# A helical minibinder against a STAS-domain protein

The starting design is a helical minibinder of 76 residues, set against a putative NTP-binding protein with a STAS domain from Spiribacter salinus.

Target sequence: MTANDPAPVLSGEAPGELALAGSLRFADVTGLLETLPVGAGAYQVDLSGLGAVDSAGVALILEWRLRLEAAGGTLTITNPPQRLVRLAGIGGVAKLLGLKTNEWGTADA

Starting binder sequence: MKTPEELRKEIVDVLLEMSTMEIYEFTDEELEALDFNEEDREDYAEFSEEYKEYGILLRKLARLSKEYIEAIKREQ

The two are predicted to dock like this:
């Protein structure tokens, strides 16, 4: 088991525009869950820098979005990796993540 | 009747459990083949028992997600 991607890095301004890059697998996600910025306001997170993603990555984004909604804020995801979209769709949680089906169009879009 | 908060925690827990399973990463084709069609599940039993277990968790996740949406409506 070797890590091909760097540890996750969350950057940018909260609330506002953020970017999340690196790997979102189980080992990466559990620590990051404790440090997520939460508050009122609009958060937009760019995921174009993500490499490896599994269902723990889906858990992170879902938890973050729901924490923000409870605090009166919003989370908007841009440029999600195709793998994240497919995992969310197969798991039936795409709506909870705020993912648009047309934006997540696969190679068949 | 579970609250939205309780369902949220269950959903996150299922997702985290799925990430700890010792299986190869699914390819995009394998993820598509794990669609929610129950008639095709027997084909995946030939891949491994881990594929079956992962598929079971995916279906639980879909059920919890639906329950969450319904619970939010009830609290309206």
């Amino acid at each position: 088991m070797t890590a091909n991607d760097p540890a996750p890095v969350l950057s940018g301004e909260a609330p506002g525009e953020l970017a999340l890059a690196g790997s979102l697998r189980f080992a990466d996600v559990t620590g990051l869950l404790e440090t997520l910025p939460v508050g009122a306001g609009a958060y937009q997170v760019d995921l174009s820098g993500l490499g490896a993603v599994d269902s723990a990555g889906v858990a992170l984004i879902l938890e973050w979005r729901l924490r923000l909604e409870a605090a009166g804020g919003t989370l908007t995801i841009t440029n999600p990796p195709q793998r994240l979209v497919r995992l969310a769709g197969i798991g039936g949680v795409a709506k909870l993540l705020g993912l648009k089906t047309n934006e997540w169009g696969t190679a068949d879009a | 009747m579970k609250t939205p908060e309780e369902l949220r925690k269950e959903i996150v827990d299922v997702l985290l459990e799925m990430s700890t399973m010792e299986i190869y990463e699914f390819t995009d084709e394998e993820l598509e083949a794990l669609d929610f069609n129950e008639e095709d599940r027997e084909d995946y039993a030939e891949f491994s028992e881990e594929y079956k277990e992962y598929g079971i968790l995916l279906r639980k996740l879909a059920r919890l997600s639906k329950e969450y949406i319904e619970a939010i409506k009830r609290e309206q």

All structures and binding outcomes described here are computed, and none has been measured in an experiment.

The binder's first helix lays Ile11, Val12, Leu15 and Leu16 along the target helix running from Ser55 to Leu66. Its Arg8 forms a salt bridge with target Glu63, while Leu16, Ser19 and Thr20 gather around target Phe26. From the second helix, Glu32 pairs with target Arg86, and Leu31 rests on target Leu87 and Ile90. The fourth helix places Leu58, Leu61, Ser65 and Tyr68 along the target stretch from Ile90 to Leu96. Every substitution below is made in the binder.

## L58K

The L58K mutant ranks far better than the starting design. Lysine, in the fourth helix, packs against target Ile90 just as leucine does. Elsewhere, binder Arg8 reaches target Arg67 and binder Ile69 meets target Leu96, while binder Met18 leaves target Ser55. Lysine may suit the site by offering Ile90 a hydrocarbon stem while keeping a charged tip in water, though the contacts do not explain so large a gain. This mutant becomes the best design so far.

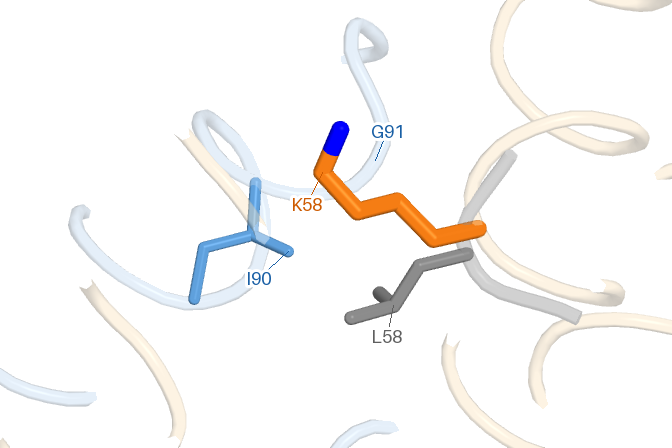
L58K beside target Ile90 and Gly91, with the old side chain in gray, the new one in orange and target residues in blue. In every panel, a dashed line is a polar contact in that particular model; a bond that most other predictions lack is treated as absent in the text.

## R8K, S19A and Y24P

Together, R8K, S19A and Y24P are predicted to impair binding severely. Lys8 still touches target Leu66 but loses arginine's salt bridge to Glu63 and its contact with Arg67. Ser19, which in the best design so far lies against target Asp54, Ser55 and Ala56, becomes an alanine touching Phe26 and Ala56. Pro24 gains a backbone hydrogen bond to target Arg83, where tyrosine has no lasting contact. The broken salt bridge is a plausible cause, but the three effects cannot be separated.

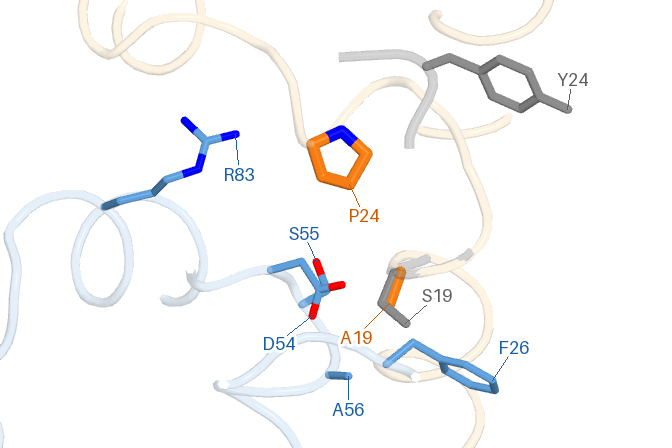
S19A and Y24P with target Phe26, Asp54, Ser55, Ala56 and Arg83.

## R8H, S19A and E22Q

The mutant carrying R8H, S19A and E22Q ranks far worse. His8 hydrogen-bonds to target Glu63, replacing a salt bridge with a probably weaker link, and Ala19 trades target Asp54 for Phe26. Gln22 removes a like-charge encounter with Asp54 but also gives up glutamate's hydrogen bonds to the side chain and backbone of target Ser55. Farther off, binder Asp28 loses its salt bridge to target Arg83. Any relief of repulsion seems outweighed by the losses.

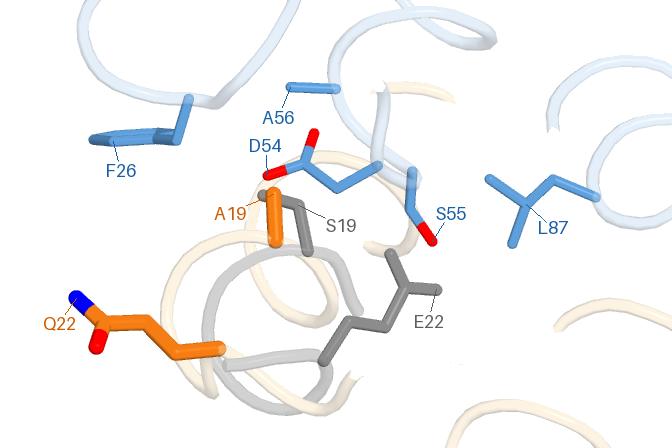
S19A and E22Q near target Phe26, Asp54, Ser55, Ala56 and Leu87.

## E22A, D35S and S65Y

Combining E22A, D35S and S65Y is predicted to impair binding greatly. The complex cannot be modelled reliably, so only the old contacts can be read. Binder Glu22 hydrogen-bonds to target Ser55, Asp35 grazes target Gly89 and Ile90, and Ser65 hydrogen-bonds to the backbone of target Gly92. A tyrosine ring may be too bulky so near that backbone, although the other substitutions could contribute.

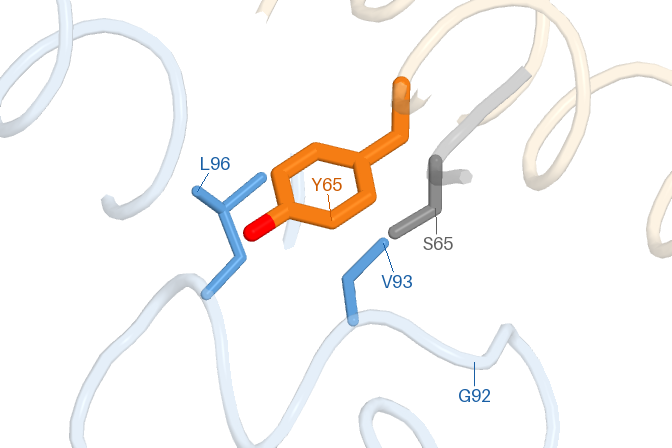
S65Y beside target Gly92, Val93 and Leu96.

## F26Y

With F26Y, the design ranks worse. The binder's Phe26, in the loop after the first helix, only brushes target Arg83, and tyrosine finds no consistent partner. Binder Leu15 and Ser19 gain backbone hydrogen bonds to target Ser55, but the Asp28 salt bridge to target Arg83 and the Leu31 contact with target Ile90 disappear. The added hydroxyl may disturb how the second helix is seated.

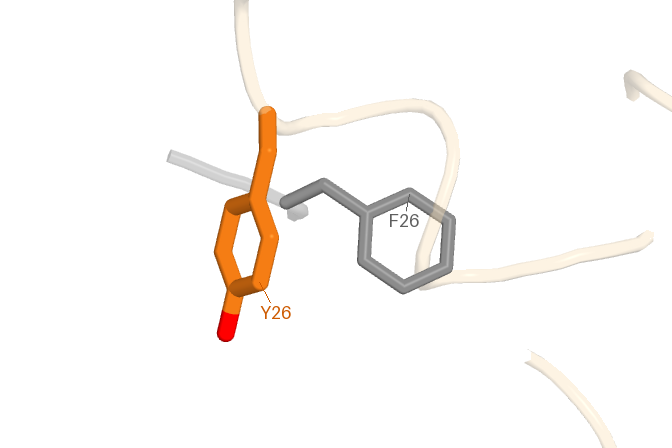
F26Y, with the old binder overlaid on the new pose and no target residue near enough to draw.

## R8H

On its own, R8H is predicted to impair binding sharply, and no dependable pose emerges. Arginine reaches from the first helix to pair with target Glu63 while lying against Leu66 and Arg67. Histidine is shorter and mostly uncharged. Since the lysine mutant also loses the salt bridge, the site probably needs arginine's reach and broad guanidinium group as well as its charge.

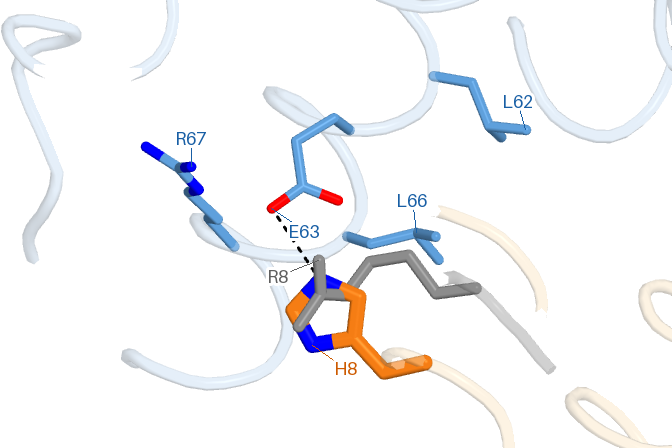
R8H among target Leu62, Glu63, Leu66 and Arg67.

## S65D

The S65D mutant ranks far worse, with its position on the target left uncertain. Serine's small hydroxyl hydrogen-bonds to the backbone of target Gly92. Aspartate is larger, normally cannot donate a hydrogen bond and is costly to shield from water, all of which could count against it in a close approach to the target's main chain.

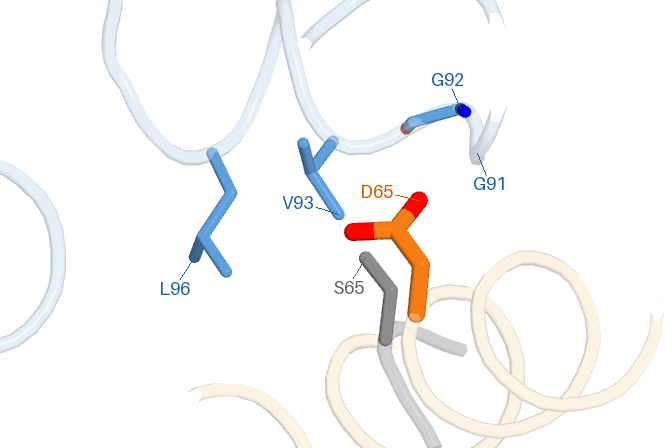
S65D with target Gly91, Gly92, Val93 and Leu96.

## L15A, E25Y and S65T

Introducing L15A, E25Y and S65T brings a large predicted impairment of binding and no trustworthy pose. Alanine lacks the bulk with which Leu15 covers target Val58 and Ala59, whereas binder Glu25 has no stable contact to lose. Threonine retains a hydroxyl at position 65, but its extra methyl might crowd target Gly92. No one substitution can be singled out.

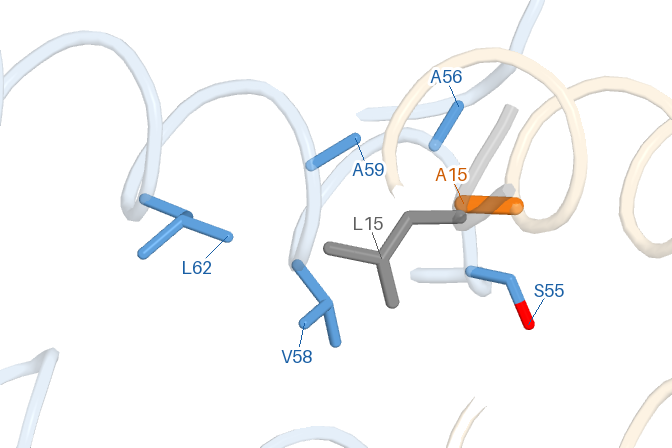
L15A facing target Ser55, Ala56, Val58, Ala59 and Leu62.

## E30Q, Y54F and K58L

A mutant with E30Q, Y54F and K58L ranks far worse. Binder position 30 stays clear of the target, and Phe54 loses tyrosine's faint contact with target Ser55 and Leu87. Leu58 still packs on target Ile90, but binder Arg8 leaves target Arg67 and Met18 returns to target Ser55, as in the starting design. Undoing L58K could account for the decline, though it is not isolated here.

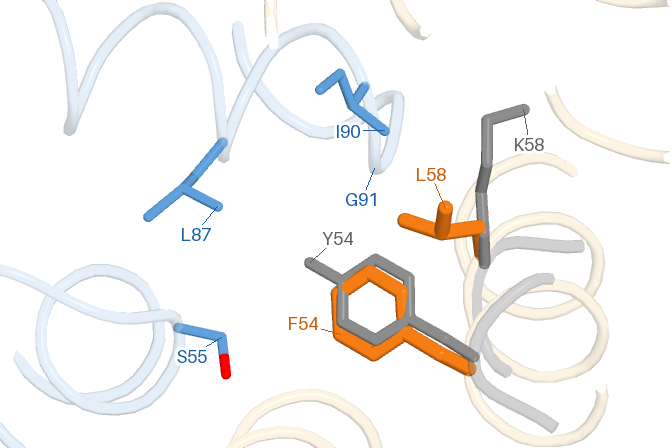
K58L and Y54F near target Ser55, Leu87, Ile90 and Gly91.

## V12I

V12I is predicted to improve binding. Valine, in the first helix, touches only target Glu63, while isoleucine also reaches Ala59 and Leu62. Although the neighbouring binder Ile11 lets go of Leu62, the extra carbon appears to fill this largely nonpolar patch more fully. The substitution joins L58K in the best design so far.

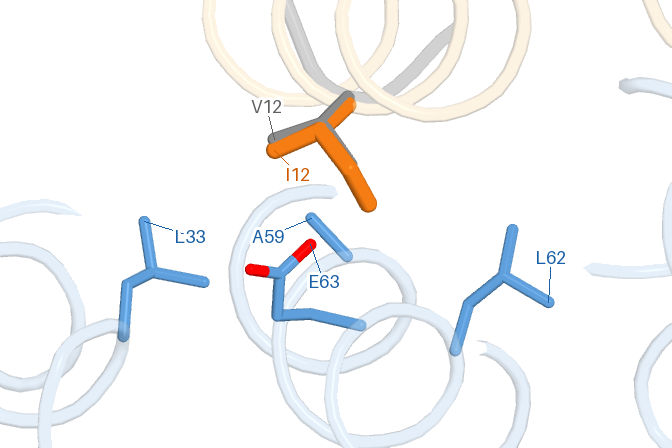
V12I with target Leu33, Ala59, Leu62 and Glu63.

## T20I, L61S and A62R

Adding T20I, L61S and A62R gives a mutant that ranks better. Ile20 keeps threonine's contact with target Phe26 and offers the ring a wholly nonpolar surface. Ser61 gives up leucine's packing on target Val93 but stays against Gly91 and hydrogen-bonds to its backbone. Arg62 hydrogen-bonds to the backbone of target Ile90, where alanine merely skims Gly91. Binder Ile23 also meets target Arg25 and Asp54.

Glycines leave the main chain accessible, which may explain why polar groups suit this stretch. The credit belongs to the three substitutions jointly, and all are carried into the best design so far.

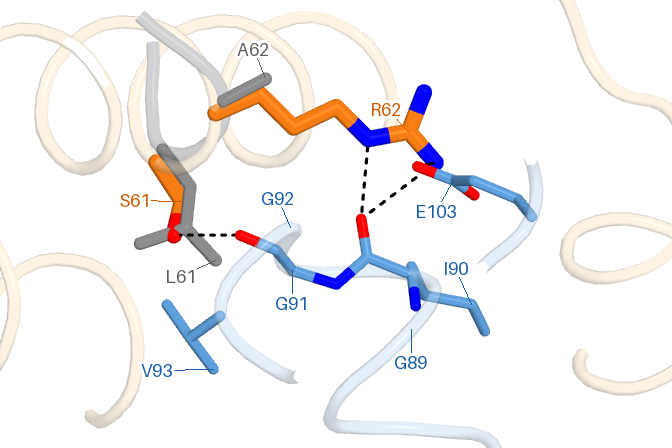
L61S and A62R alongside target Gly89, Ile90, Gly91, Gly92 and Val93.

## L15S

L15S is predicted to impair binding heavily. Leucine spans target Val58 and Ala59, but serine reaches only Ala59. Binder Arg8 also slips from target Arg67, and Ile23 from target Arg25 and Asp54. A small polar residue probably leaves a gap in the hydrophobic centre of the interface, a reading that also fits the mutant containing L15A.

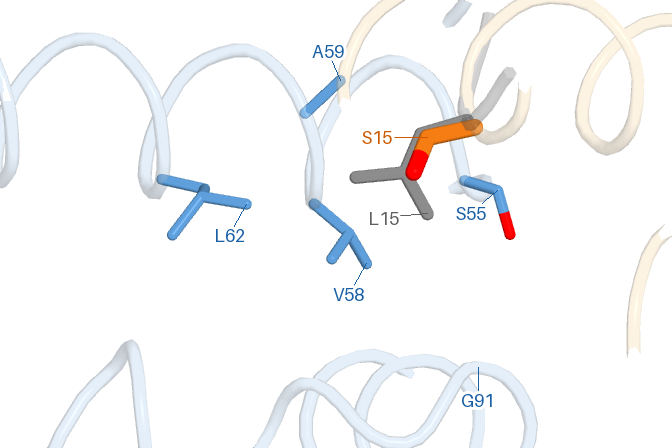
L15S facing target Ser55, Val58, Ala59 and Leu62.

## D28E, E29K and A45V

The combination of D28E, E29K and A45V ranks about level with the best design so far and is not kept. Glu28 preserves aspartate's salt bridge to target Arg83 and adds some packing against it. Binder positions 29 and 45, in the second and third helices, make no persistent target contact before or after, which may be why even a charge reversal is tolerated.

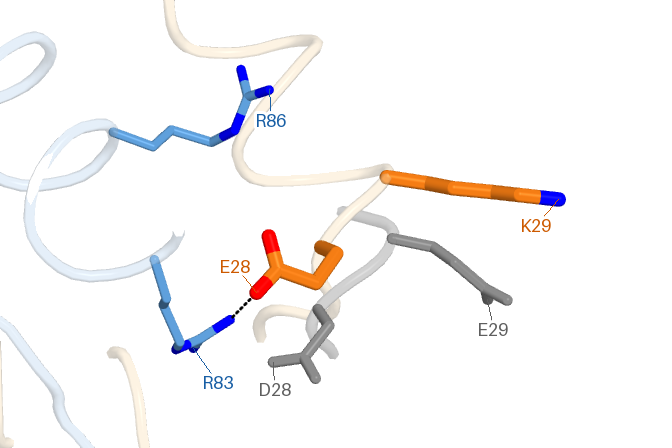
D28E and E29K with target Arg83 and Arg86.

## D28E

Taken alone, D28E leaves predicted binding essentially unchanged. Either acid pairs with target Arg83, whose flexible side chain can presumably accommodate the difference in length. Binder Ile23 loses target Arg25 and Asp54, and binder Tyr54 loses a contact with target Ile90, without evident cost. Asp28 stays.

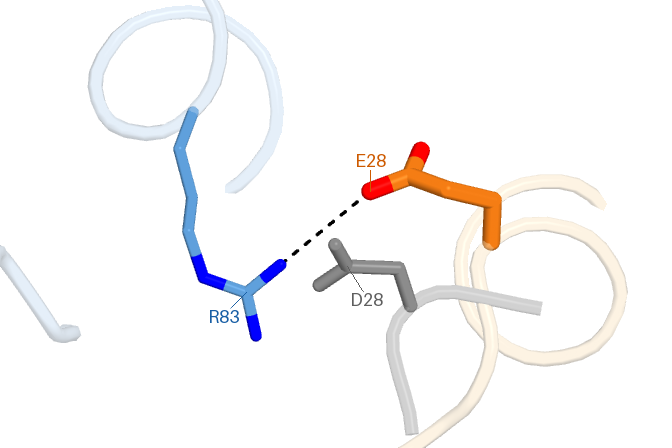
D28E and target Arg83, with the old binder overlaid on the new pose.

## M21V

The M21V mutant ranks much the same and is set aside. Neither residue engages the target from this point in the first helix. Binder Asp35 parts from target Ile90, and the Ile23 contacts vanish again, suggesting that they contribute little.

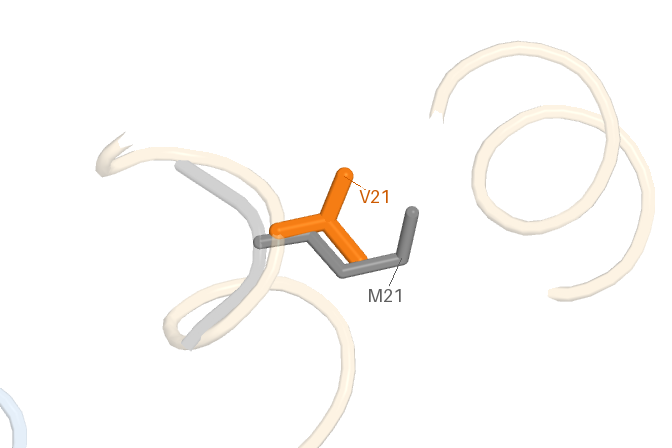
M21V, with no target residue close enough to be drawn.

## D35N

For D35N, no appreciable change in binding is predicted. Aspartate, in the second helix, now lies against target Arg86 and Ile90. Asparagine leaves Arg86 but hydrogen-bonds to the Ile90 backbone. Binder Leu34 gains contact with Ile90, while Ile23 loses its partners. The gains and losses may roughly cancel, and Asp35 is retained.

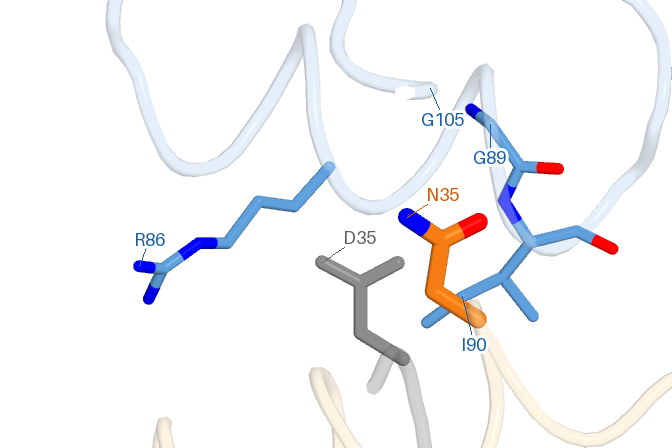
D35N near target Arg86, Gly89 and Ile90.

## S19T

S19T ranks worse than the best design so far. Threonine keeps serine's contacts with target Asp54, Ser55 and Ala56, adding packing on Phe26 and a hydrogen bond to the Ala56 backbone. However, binder Leu16 loses target Ala59, and Glu22 no longer packs on target Ser55. The extra methyl may wedge the first helix away, so that local gains come at the neighbours' expense.

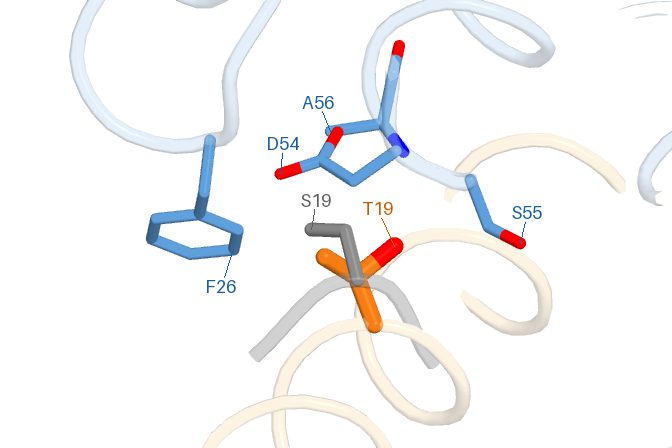
S19T with target Phe26, Asp54, Ser55 and Ala56.

## S19L

Binding is predicted to be greatly impaired by S19L, which yields no reliable pose. Serine fits closely against target Asp54, Ser55 and Ala56, at the start of a target helix. Leucine is considerably bulkier than threonine, and its steeper penalty suggests that space here is tight.

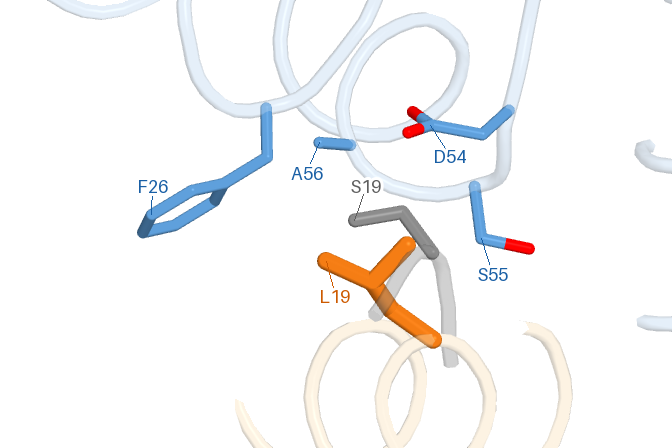
S19L beside target Phe26, Asp54, Ser55 and Ala56.

## The final design

The best design overall carries V12I, T20I, L58K, L61S and A62R. It ranks far better than the starting design, and its interface is predicted with confidence.

Final binder sequence: MKTPEELRKEIIDVLLEMSIMEIYEFTDEELEALDFNEEDREDYAEFSEEYKEYGILKRKSRRLSKEYIEAIKREQ

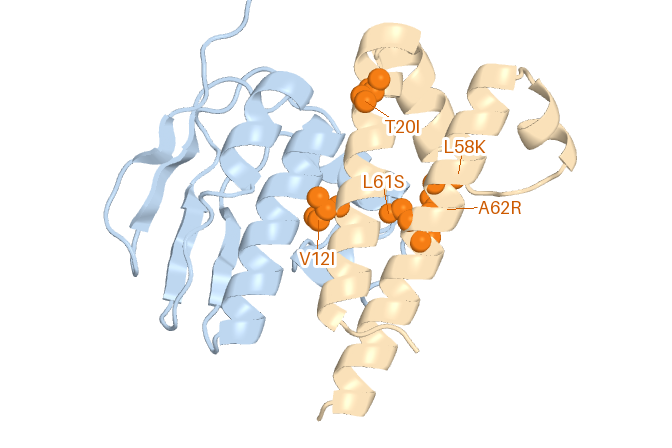
The final complex, with the target in pale blue, the binder in pale orange and the side chains that differ from the start as orange spheres.

## What this target wants from a binder

The predictions favor a hydrophobic face on the binder's first helix. Ile12, Leu15 and Leu16 cover target Val58, Ala59 and Leu62, and Leu16 and Ile20 meet target Phe26. Flanking this face, they favor arginine at position 8 for target Glu63 and a small serine at position 19. Binder Glu22 hydrogen-bonds to target Ser55, though its role is not tested alone.

In the second helix, acids at positions 28 and 32 pair with target Arg83 and Arg86, and either aspartate or glutamate serves at 28. In the fourth, the predictions favor lysine over leucine at 58, and polar side chains for the target backbone from Ile90 to Gly92: serine at 65 and, on joint evidence with T20I, serine at 61 and arginine at 62. Binder Tyr68 and Ile69 add packing on target Leu96.

The changes to avoid, by these predictions, are replacing Arg8, shrinking Leu15, enlarging Ser19, adding charge or probably bulk at Ser65, and putting tyrosine in place of the binder's Phe26. The substitutions tried at positions 21, 29, 35 and 45 make little predicted difference.